Biochemist: The target is the bacterial addiction module toxin RelE: MMSEKRFRLIYDTEFIAQLKAIERKHHALIRNVIETQLSYEPDTETRNRKLLNPPTAFGARWELRFGNKNQFRIFYSTYPETAEVRILAIGVKHRERLYIGGKEVKI

The starting design is an 87-residue minibinder: MIVYIRIDVGEDGSVQAVNASVDGDYPKPEYSSKNIKAYKLSLKEAIKLLKKVLKIVKKQLKKGNKSFLRPIRNHIKRLIKELEKLQ

Here is the predicted structure of the unmutated complex.
């Protein structure tokens, strides 16, 4: 049965700041992917979204990979009791290294 | 009624995102891209397009290795249902 429970998408200020560090030509794709893929069933594992264990230092329990060569990563957490998704960070992979806000990170 | 549809497609041809708006705003992509398809359609045309996109996504799912398309297929189904309620 397809889930009909719509999740509210809550964007952290850190995510918004990190998005500004990404070229504007990708912003509409990033927003459209988040709306398409996380508004329903945000906690279903697929090839491109994985549960993170342990969570990231900034509290993300989930990672969604998308874009050409899976270059983008949305880090988020779900709260099924209140039907909410918190969008916590966006990362860009470049030459096998992950960057958040233009700074290399290890996850 | 005017329905604005945006479809984002990866370089491998897979659908990555689909959304629709009926709020009367004309969507303007900030950048031109051959991987972005934007449509301004009547309600009937929009439903027909989304059913065509659903068929494509279902076909892509059958090829394997593309489980990420399952939430996208479900989202397209929901969009079609919501638009059909407006008929």
């Amino acid at each position: 049965m397809m889930s009909e429970k719509r999740f509210r998408l809550i964007y952290d200020t850190e995510f918004i700041a990190q998005l500004k560090a990404i070229e504007r030509k990708h912003h509409a794709l990033i927003r459209n992917v988040i709306e398409t893929q996380l508004s329903y069933e945000p906690d279903t594992e697929t090839r491109n979204r994985k549960l993170l264990n342990p969570p990231t230092a900034f509290g993300a329990r989930w990672e969604l990979r998308f874009g050409n060569k899976n270059q983008f990563r949305i880090f988020y957490s779900t709260y099924p009791e209140t039907a909410e998704v918190r969008i916590l960070a966006i990362g860009v992979k470049h030459r096998e290294r992950l960057y958040i806000g233009g700074k290399e990170v290890k996850i | 009624m005017i329905v604005y549809i945006r479809i984002d497609v990866g370089e491998d041809g897979s659908v990555q995102a689909v959304n629709a708006s009926v709020d009367g705003d004309y969507p303007k992509p900030e950048y031109s891209s051959k991987n972005i398809k934007a449509y301004k359609l009547s309600l009937k045309e929009a439903i027909k397009l989304l059913k065509k996109v659903l068929k494509i996504v279902k076909k892509q799912l059958k090829k394997g290795n593309k489980s990420f398309l399952r939430p996208i297929r479900n989202h397209i189904k929901r969009l079609i249902k919501e638009l059909e309620k407006l008929q």

Where do they meet?

Structural biologist: The binder's strands lie against the target helix spanning Lys25 to Gln37, while its second helix reaches target Met2, Tyr40, Glu41 and the loop around Arg47. All structures and binding outcomes here are computed, with no experiment behind them.

Biochemist: With the start as incumbent, what do N19Y, Y31D and R78M do?

Structural biologist: Computed binding goes down sharply. Binder Asn19 normally hydrogen-bonds to target Asn32, Glu35 and Thr36, Tyr31 rests against target Arg24 and Lys25, and Arg78 pairs with target Glu41. The variant has no reliable placement, so blaming lost contacts is an inference.

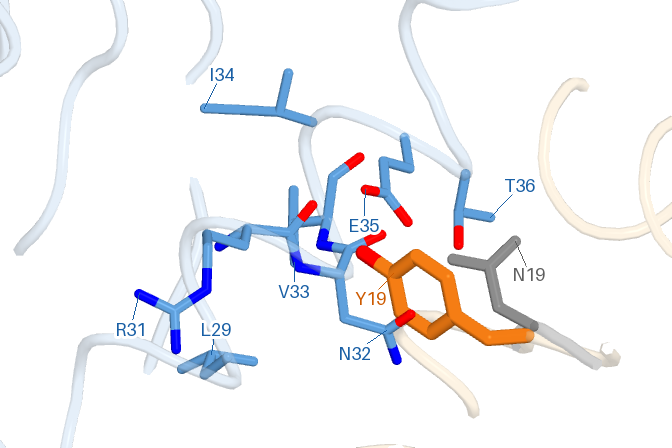
N19Y overlaid on the incumbent's pose near target Asn32 and Thr36, with the old side chain gray, the new orange and target residues blue. In every panel, a dashed line is a polar contact in that particular model; the description keeps to bonds found in a majority of the models.

Biochemist: What about A17F, Y31V and P71Q?

Structural biologist: That scores far below the incumbent. Binder Ala17 fits against target Asn32 and Val33, and Pro71 against target Thr46. Phenylalanine may crowd the helix, though the new geometry is uncertain.

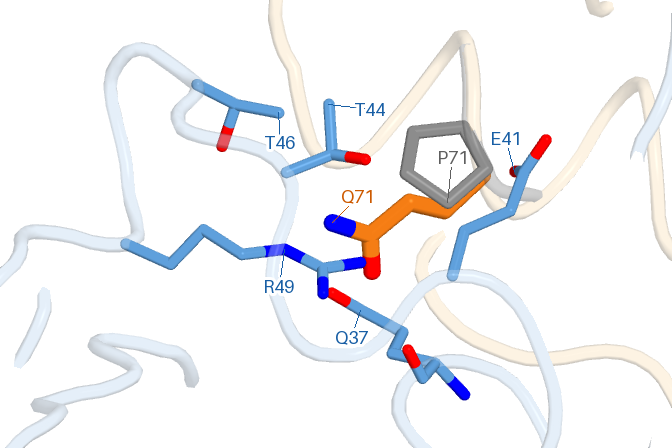
P71Q overlaid on the incumbent's pose near target Thr46.

Biochemist: And E11T, Q16L and N65E?

Structural biologist: They are predicted to impair binding severely. The original residues bond through their backbones to target Asn68, Gln37 and Arg47, respectively. Such bonds could survive replacement, so without a dependable pose the cause is unclear.

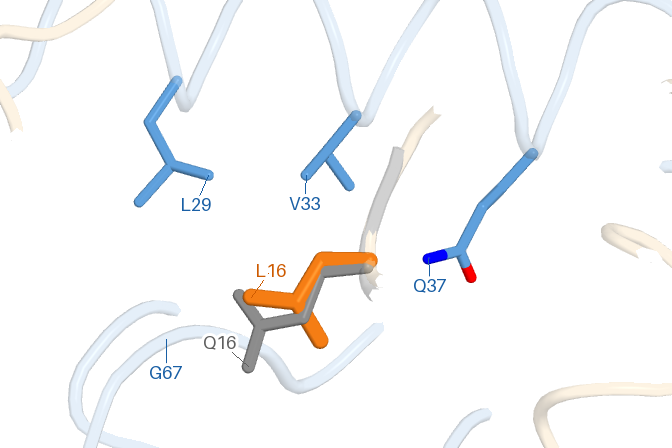
Q16L overlaid on the incumbent's pose near target Val33 and Gln37.

Biochemist: How do I2E, N19S and S67D fare?

Structural biologist: The modelled interface deteriorates, and the pose is uncertain. Serine may be too short for binder Asn19's hydrogen-bond network, while aspartate puts a charge where binder Ser67 bonds to target Arg47's backbone.

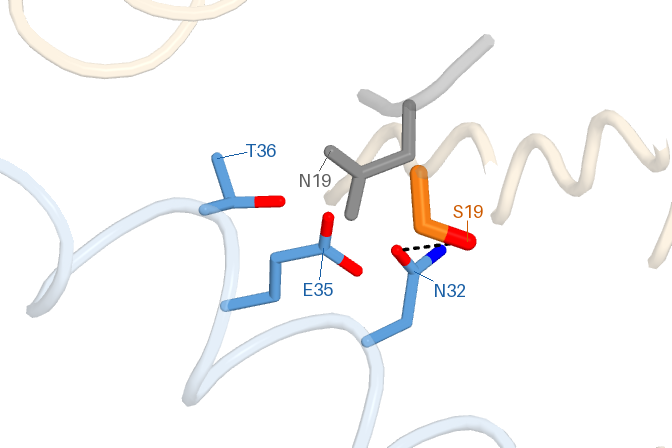
N19S beside target Asn32, Glu35 and Thr36.

Biochemist: What of Q16Y, H75R and E82D?

Structural biologist: Computed binding drops steeply, with no trustworthy placement. Binder His75 lies against target Thr36, where a long, charged arginine might fit poorly, but the replacements cannot be separated.

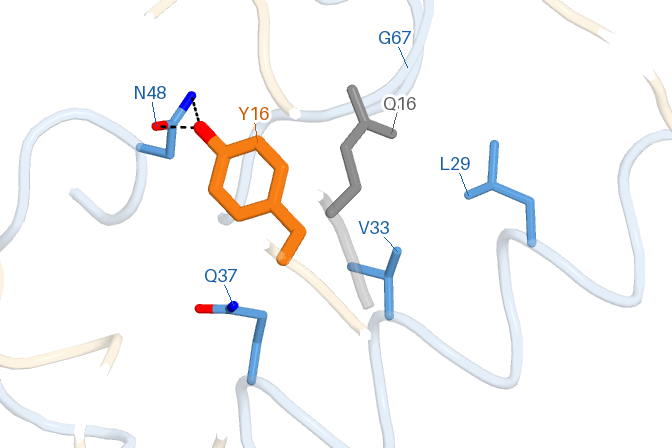
Q16Y near target Val33, Gln37 and Gly67.

Biochemist: And A17V, N19Q and R78M?

Structural biologist: This variant scores below the incumbent. Its pose is unresolved, but it enlarges two strand residues facing target Asn32, and methionine cannot form the salt bridge to target Glu41.

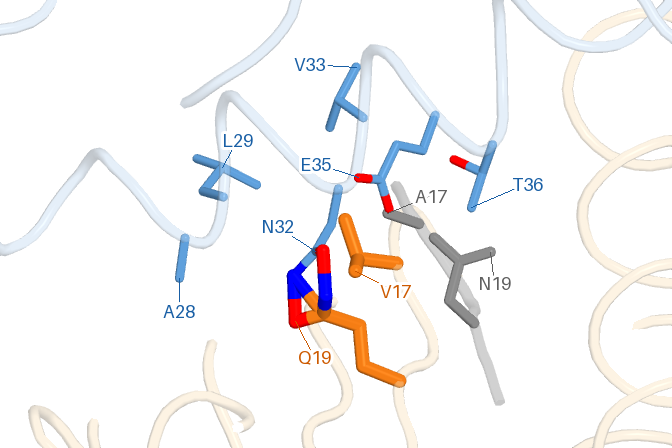
A17V and N19Q near target Asn32, Val33 and Thr36.

Biochemist: What happens with E11G, N65D and R78K?

Structural biologist: The modelled interface deteriorates badly, leaving the new contacts unknown. Glycine removes the side chain touching target Asn68. Lysine keeps binder Arg78's charge, but may not reproduce its simultaneous contacts with target Ser3, Tyr40 and Glu41.

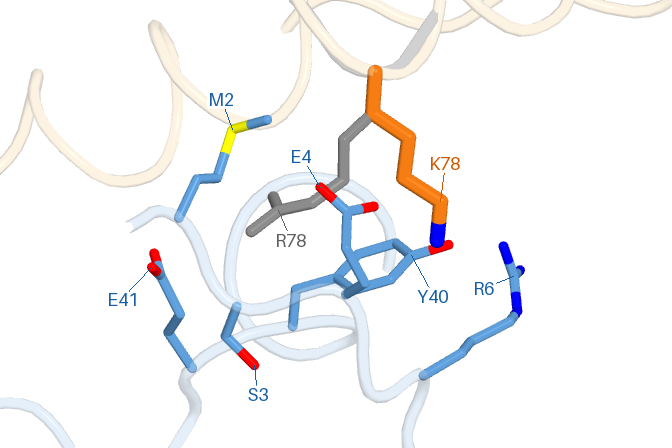
R78K overlaid on the incumbent's pose near target Ser3, Tyr40 and Glu41.

Biochemist: And with R6T, I72Y and R78V?

Structural biologist: That scores far below the incumbent, with no settled pose. Tyrosine may be too bulky where binder Ile72 meets target Thr36 and Gln37, and valine lacks binder Arg78's reach and charge.

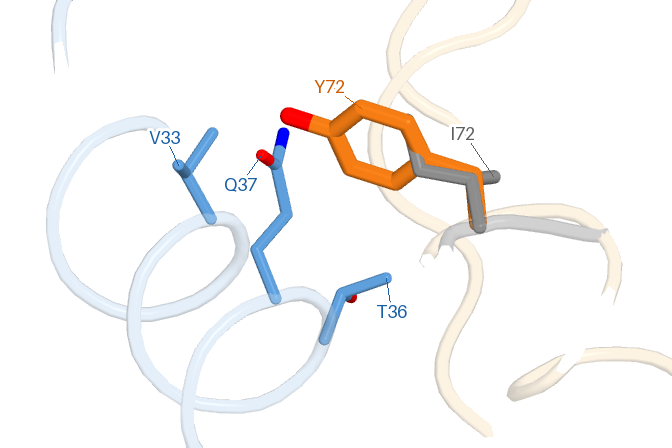
I72Y overlaid on the incumbent's pose near target Thr36 and Gln37.

Biochemist: How about R6K, F68I and R78T?

Structural biologist: Computed binding falls a long way. The binder loses its aromatic ring against target Asn48 and its arginine opposite target Glu41. Either could matter, but the variant cannot be placed reliably.

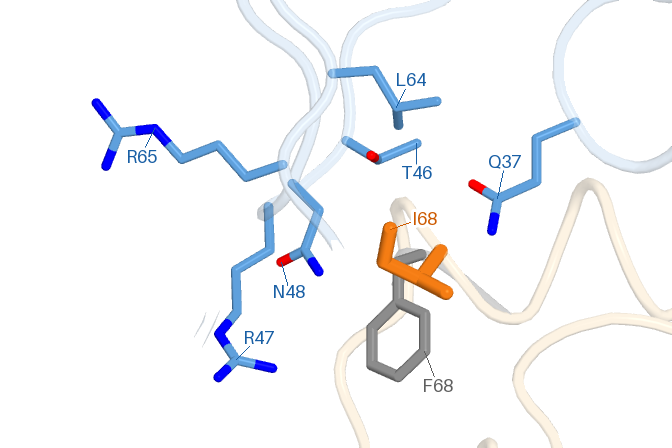
F68I overlaid on the incumbent's pose near target Arg47 and Asn48.

Biochemist: What do D8G, K34E and I36L do?

Structural biologist: They are predicted to improve binding greatly, and this variant becomes the incumbent. Binder positions 34 and 36 previously lacked steady contacts. Now Glu34, in a loop, forms a salt bridge with target Lys25, and Leu36, on the third strand, nestles against target Ala28 and Asn32. Binder Gly8 gives up aspartate's hydrogen bond to target Asn32, which binder Arg6 now engages. Complementary charge and added packing plausibly help, though no replacement is isolated.

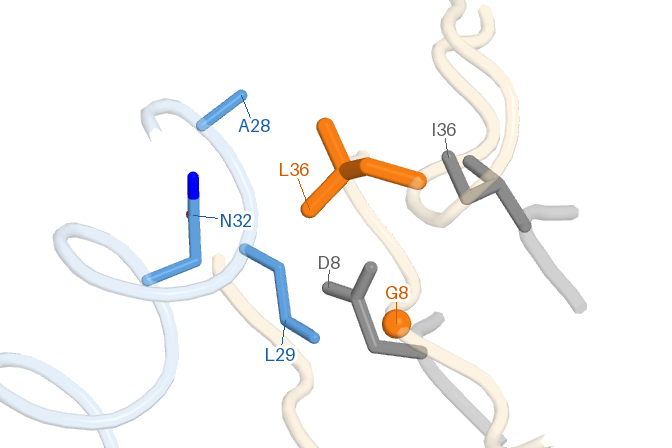
I36L and D8G near target Ala28, Leu29 and Asn32.

Biochemist: From there, what about Q16Y, N19S and H75F?

Structural biologist: Computed binding goes down. Binder Tyr16 and Phe75 touch more of the target, but Ser19 loses asparagine's bonds to target Thr36 and the Asn32 backbone, and the pose shifts. Extra aromatic contact apparently does not compensate.

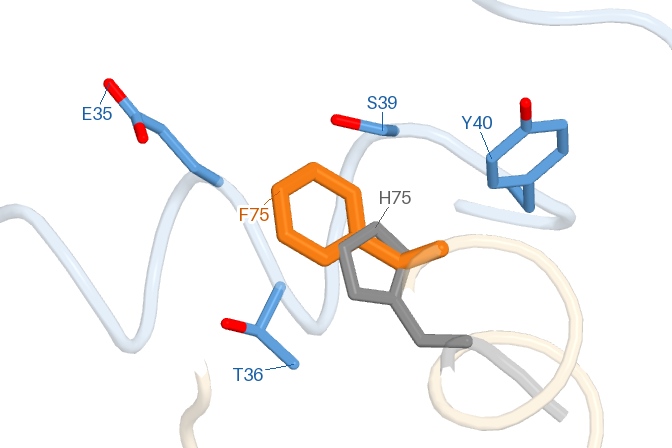
H75F beside target Glu35, Thr36, Ser39 and Tyr40.

Biochemist: And V18I, E30K and F68V?

Structural biologist: The variant scores about level, so the incumbent stays. Binder Ile18 keeps the backbone bond to target Thr36. Lys30 loses glutamate's links to target Arg31 and Asn32, and Val68 trades target Gln37 and Phe66 for Arg47. The contacts do not explain why this costs so little.

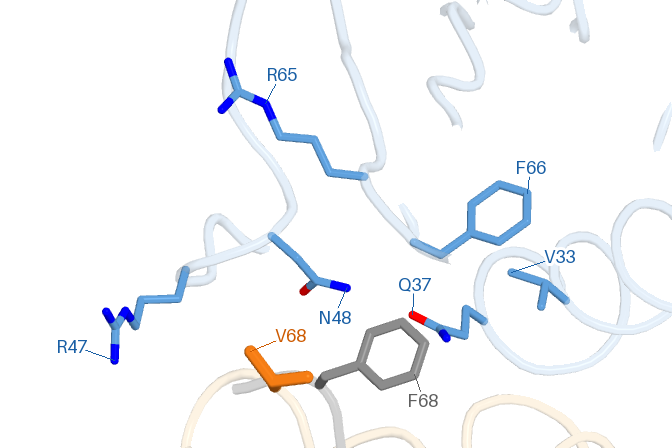
F68V near target Gln37, Arg47, Asn48 and Phe66.

Biochemist: How do E30D, S32G and L61M fare?

Structural biologist: The modelled interface improves, making this the incumbent. The shorter binder Asp30 keeps the links to target Arg31 and Asn32 and adds contact with target Ala28. Binder Gly32 and Met61 make no steady contact, but Ser33 gains a bond to target Lys25's backbone. Glycine's flexibility may help the loop settle.

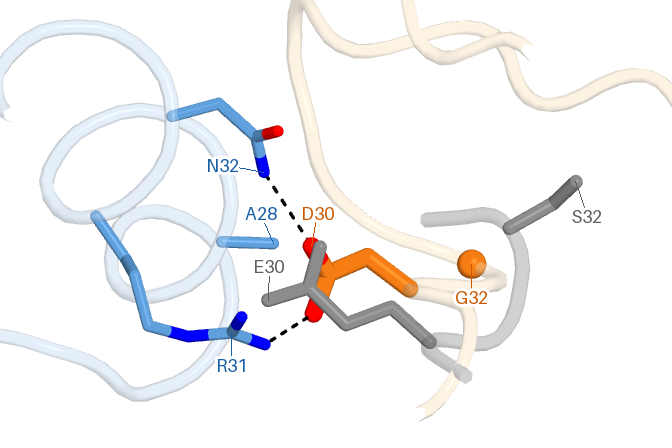
E30D and S32G near target Ala28, Arg31 and Asn32.

Biochemist: What of Q16Y, E34Y and H75F?

Structural biologist: They are predicted to impair binding heavily. Binder Tyr16 loses glutamine's bond to target Gly67, and Tyr34 the salt bridge to target Lys25. Binder Phe75 adds contact with target Glu35, while Asn19 abandons its bonds to target Asn32 and Thr36 for Glu35. That disturbed network may be the cost.

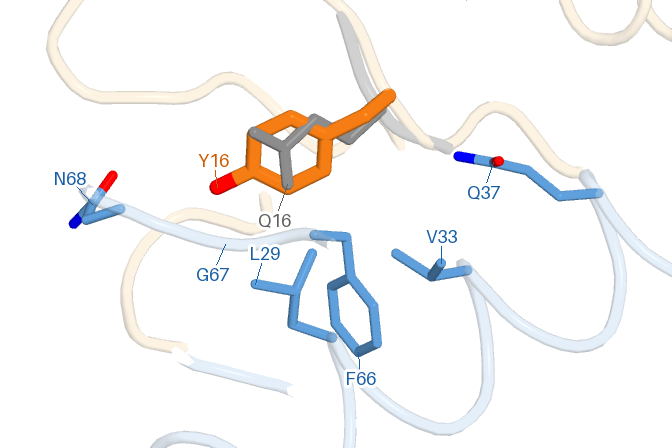
Q16Y near target Gln37 and Gly67.

Biochemist: And R6G, E11H and K77L?

Structural biologist: Computed binding is essentially unchanged, and the incumbent stays. Binder Arg6 only grazes the target by now, His11 retains contact with target Asn68, and Leu77 touches target Met2 as lysine does. Those charges seem dispensable.

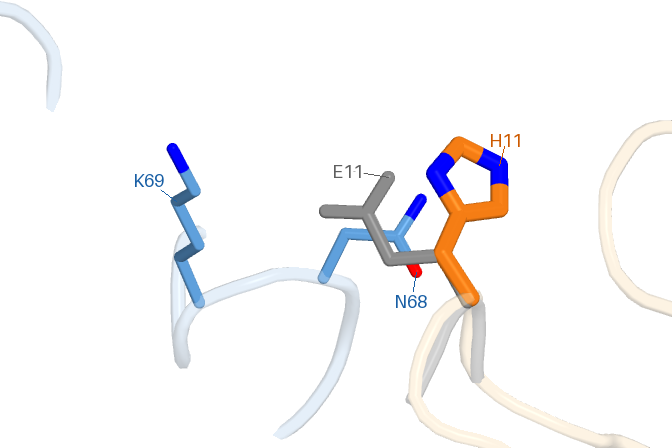
E11H beside target Asn68 and Lys69.

Biochemist: What happens with D30L, S33G and E34Y?

Structural biologist: The modelled interface holds roughly steady, and nothing is carried forward. The binder's salt bridges to target Arg31 and Lys25 disappear, as does Ser33's hydrogen bond. However, binder Tyr34 keeps its backbone bond and lies against target Lys25 and His26, and Leu36 gains target Leu29. Packing may offset the polar losses.

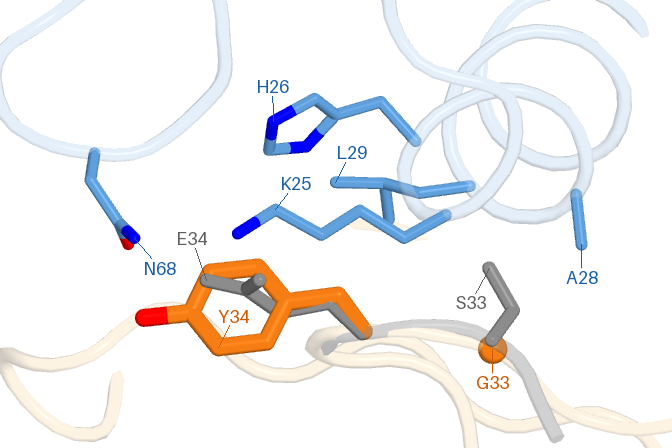
E34Y and S33G near target Lys25, His26 and Ala28.

Biochemist: And with E34Y, L36E and M61I?

Structural biologist: That scores far below the incumbent. Binder Tyr34 loses both the salt bridge and the backbone bond to target Lys25, while Glu36 keeps target Ala28 but loses Asn32. Since E34Y is tolerated in the previous variant, I suspect the charge at leucine's packing site, although M61I could contribute.

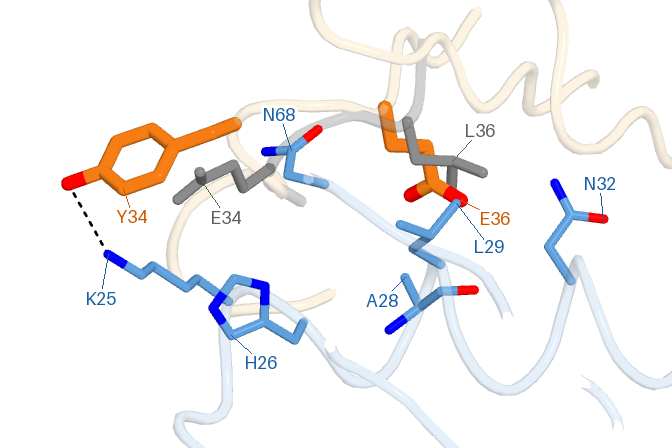
E34Y and L36E near target Lys25, Ala28 and Asn32.

Biochemist: How about Q16Y, N19E and L36S?

Structural biologist: Computed binding plunges, and no dependable pose emerges. Glutamate cannot donate hydrogen bonds as binder Asn19's amide does, and serine lacks Leu36's nonpolar bulk against target Ala28. Both are plausible causes, alongside Q16Y.

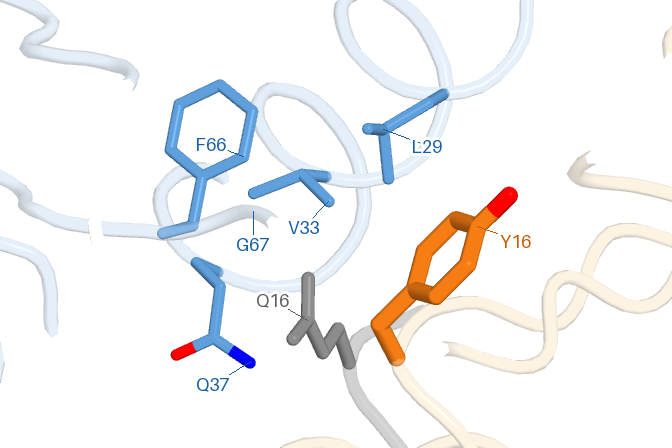
Q16Y near target Val33, Gln37 and Gly67.

Biochemist: Which design comes out best overall?

Structural biologist: The one carrying D8G, K34E and I36L plus E30D, S32G and L61M. It scores far above the start, with a confidently predicted interface.

Its sequence is: MIVYIRIGVGEDGSVQAVNASVDGDYPKPDYGSENLKAYKLSLKEAIKLLKKVLKIVKKQMKKGNKSFLRPIRNHIKRLIKELEKLQ

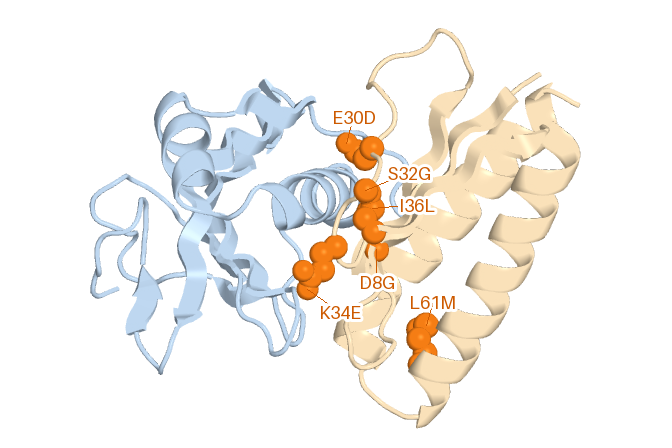
The final complex, with the target pale blue, the binder pale orange and side chains differing from the start as orange spheres.

Biochemist: So what does this target want from a binder?

Structural biologist: The predictions favor small Ala17 and hydrogen-bonding Asn19 on the binder's second strand, facing the target helix around Asn32, with binder Gln16 reaching target Gly67. They favor nonpolar Leu36 against target Ala28 and Arg78 opposite target Tyr40 and Glu41. Acidic binder residues at 30 and 34 suit target Arg31 and Lys25, although other packing can apparently substitute.

They disfavor variants that enlarge binder positions 17 or 72, put tyrosine at 16, make 36 polar, or replace Asn19, His75 or Arg78. Because the replacements come in groups, each preference remains an inference.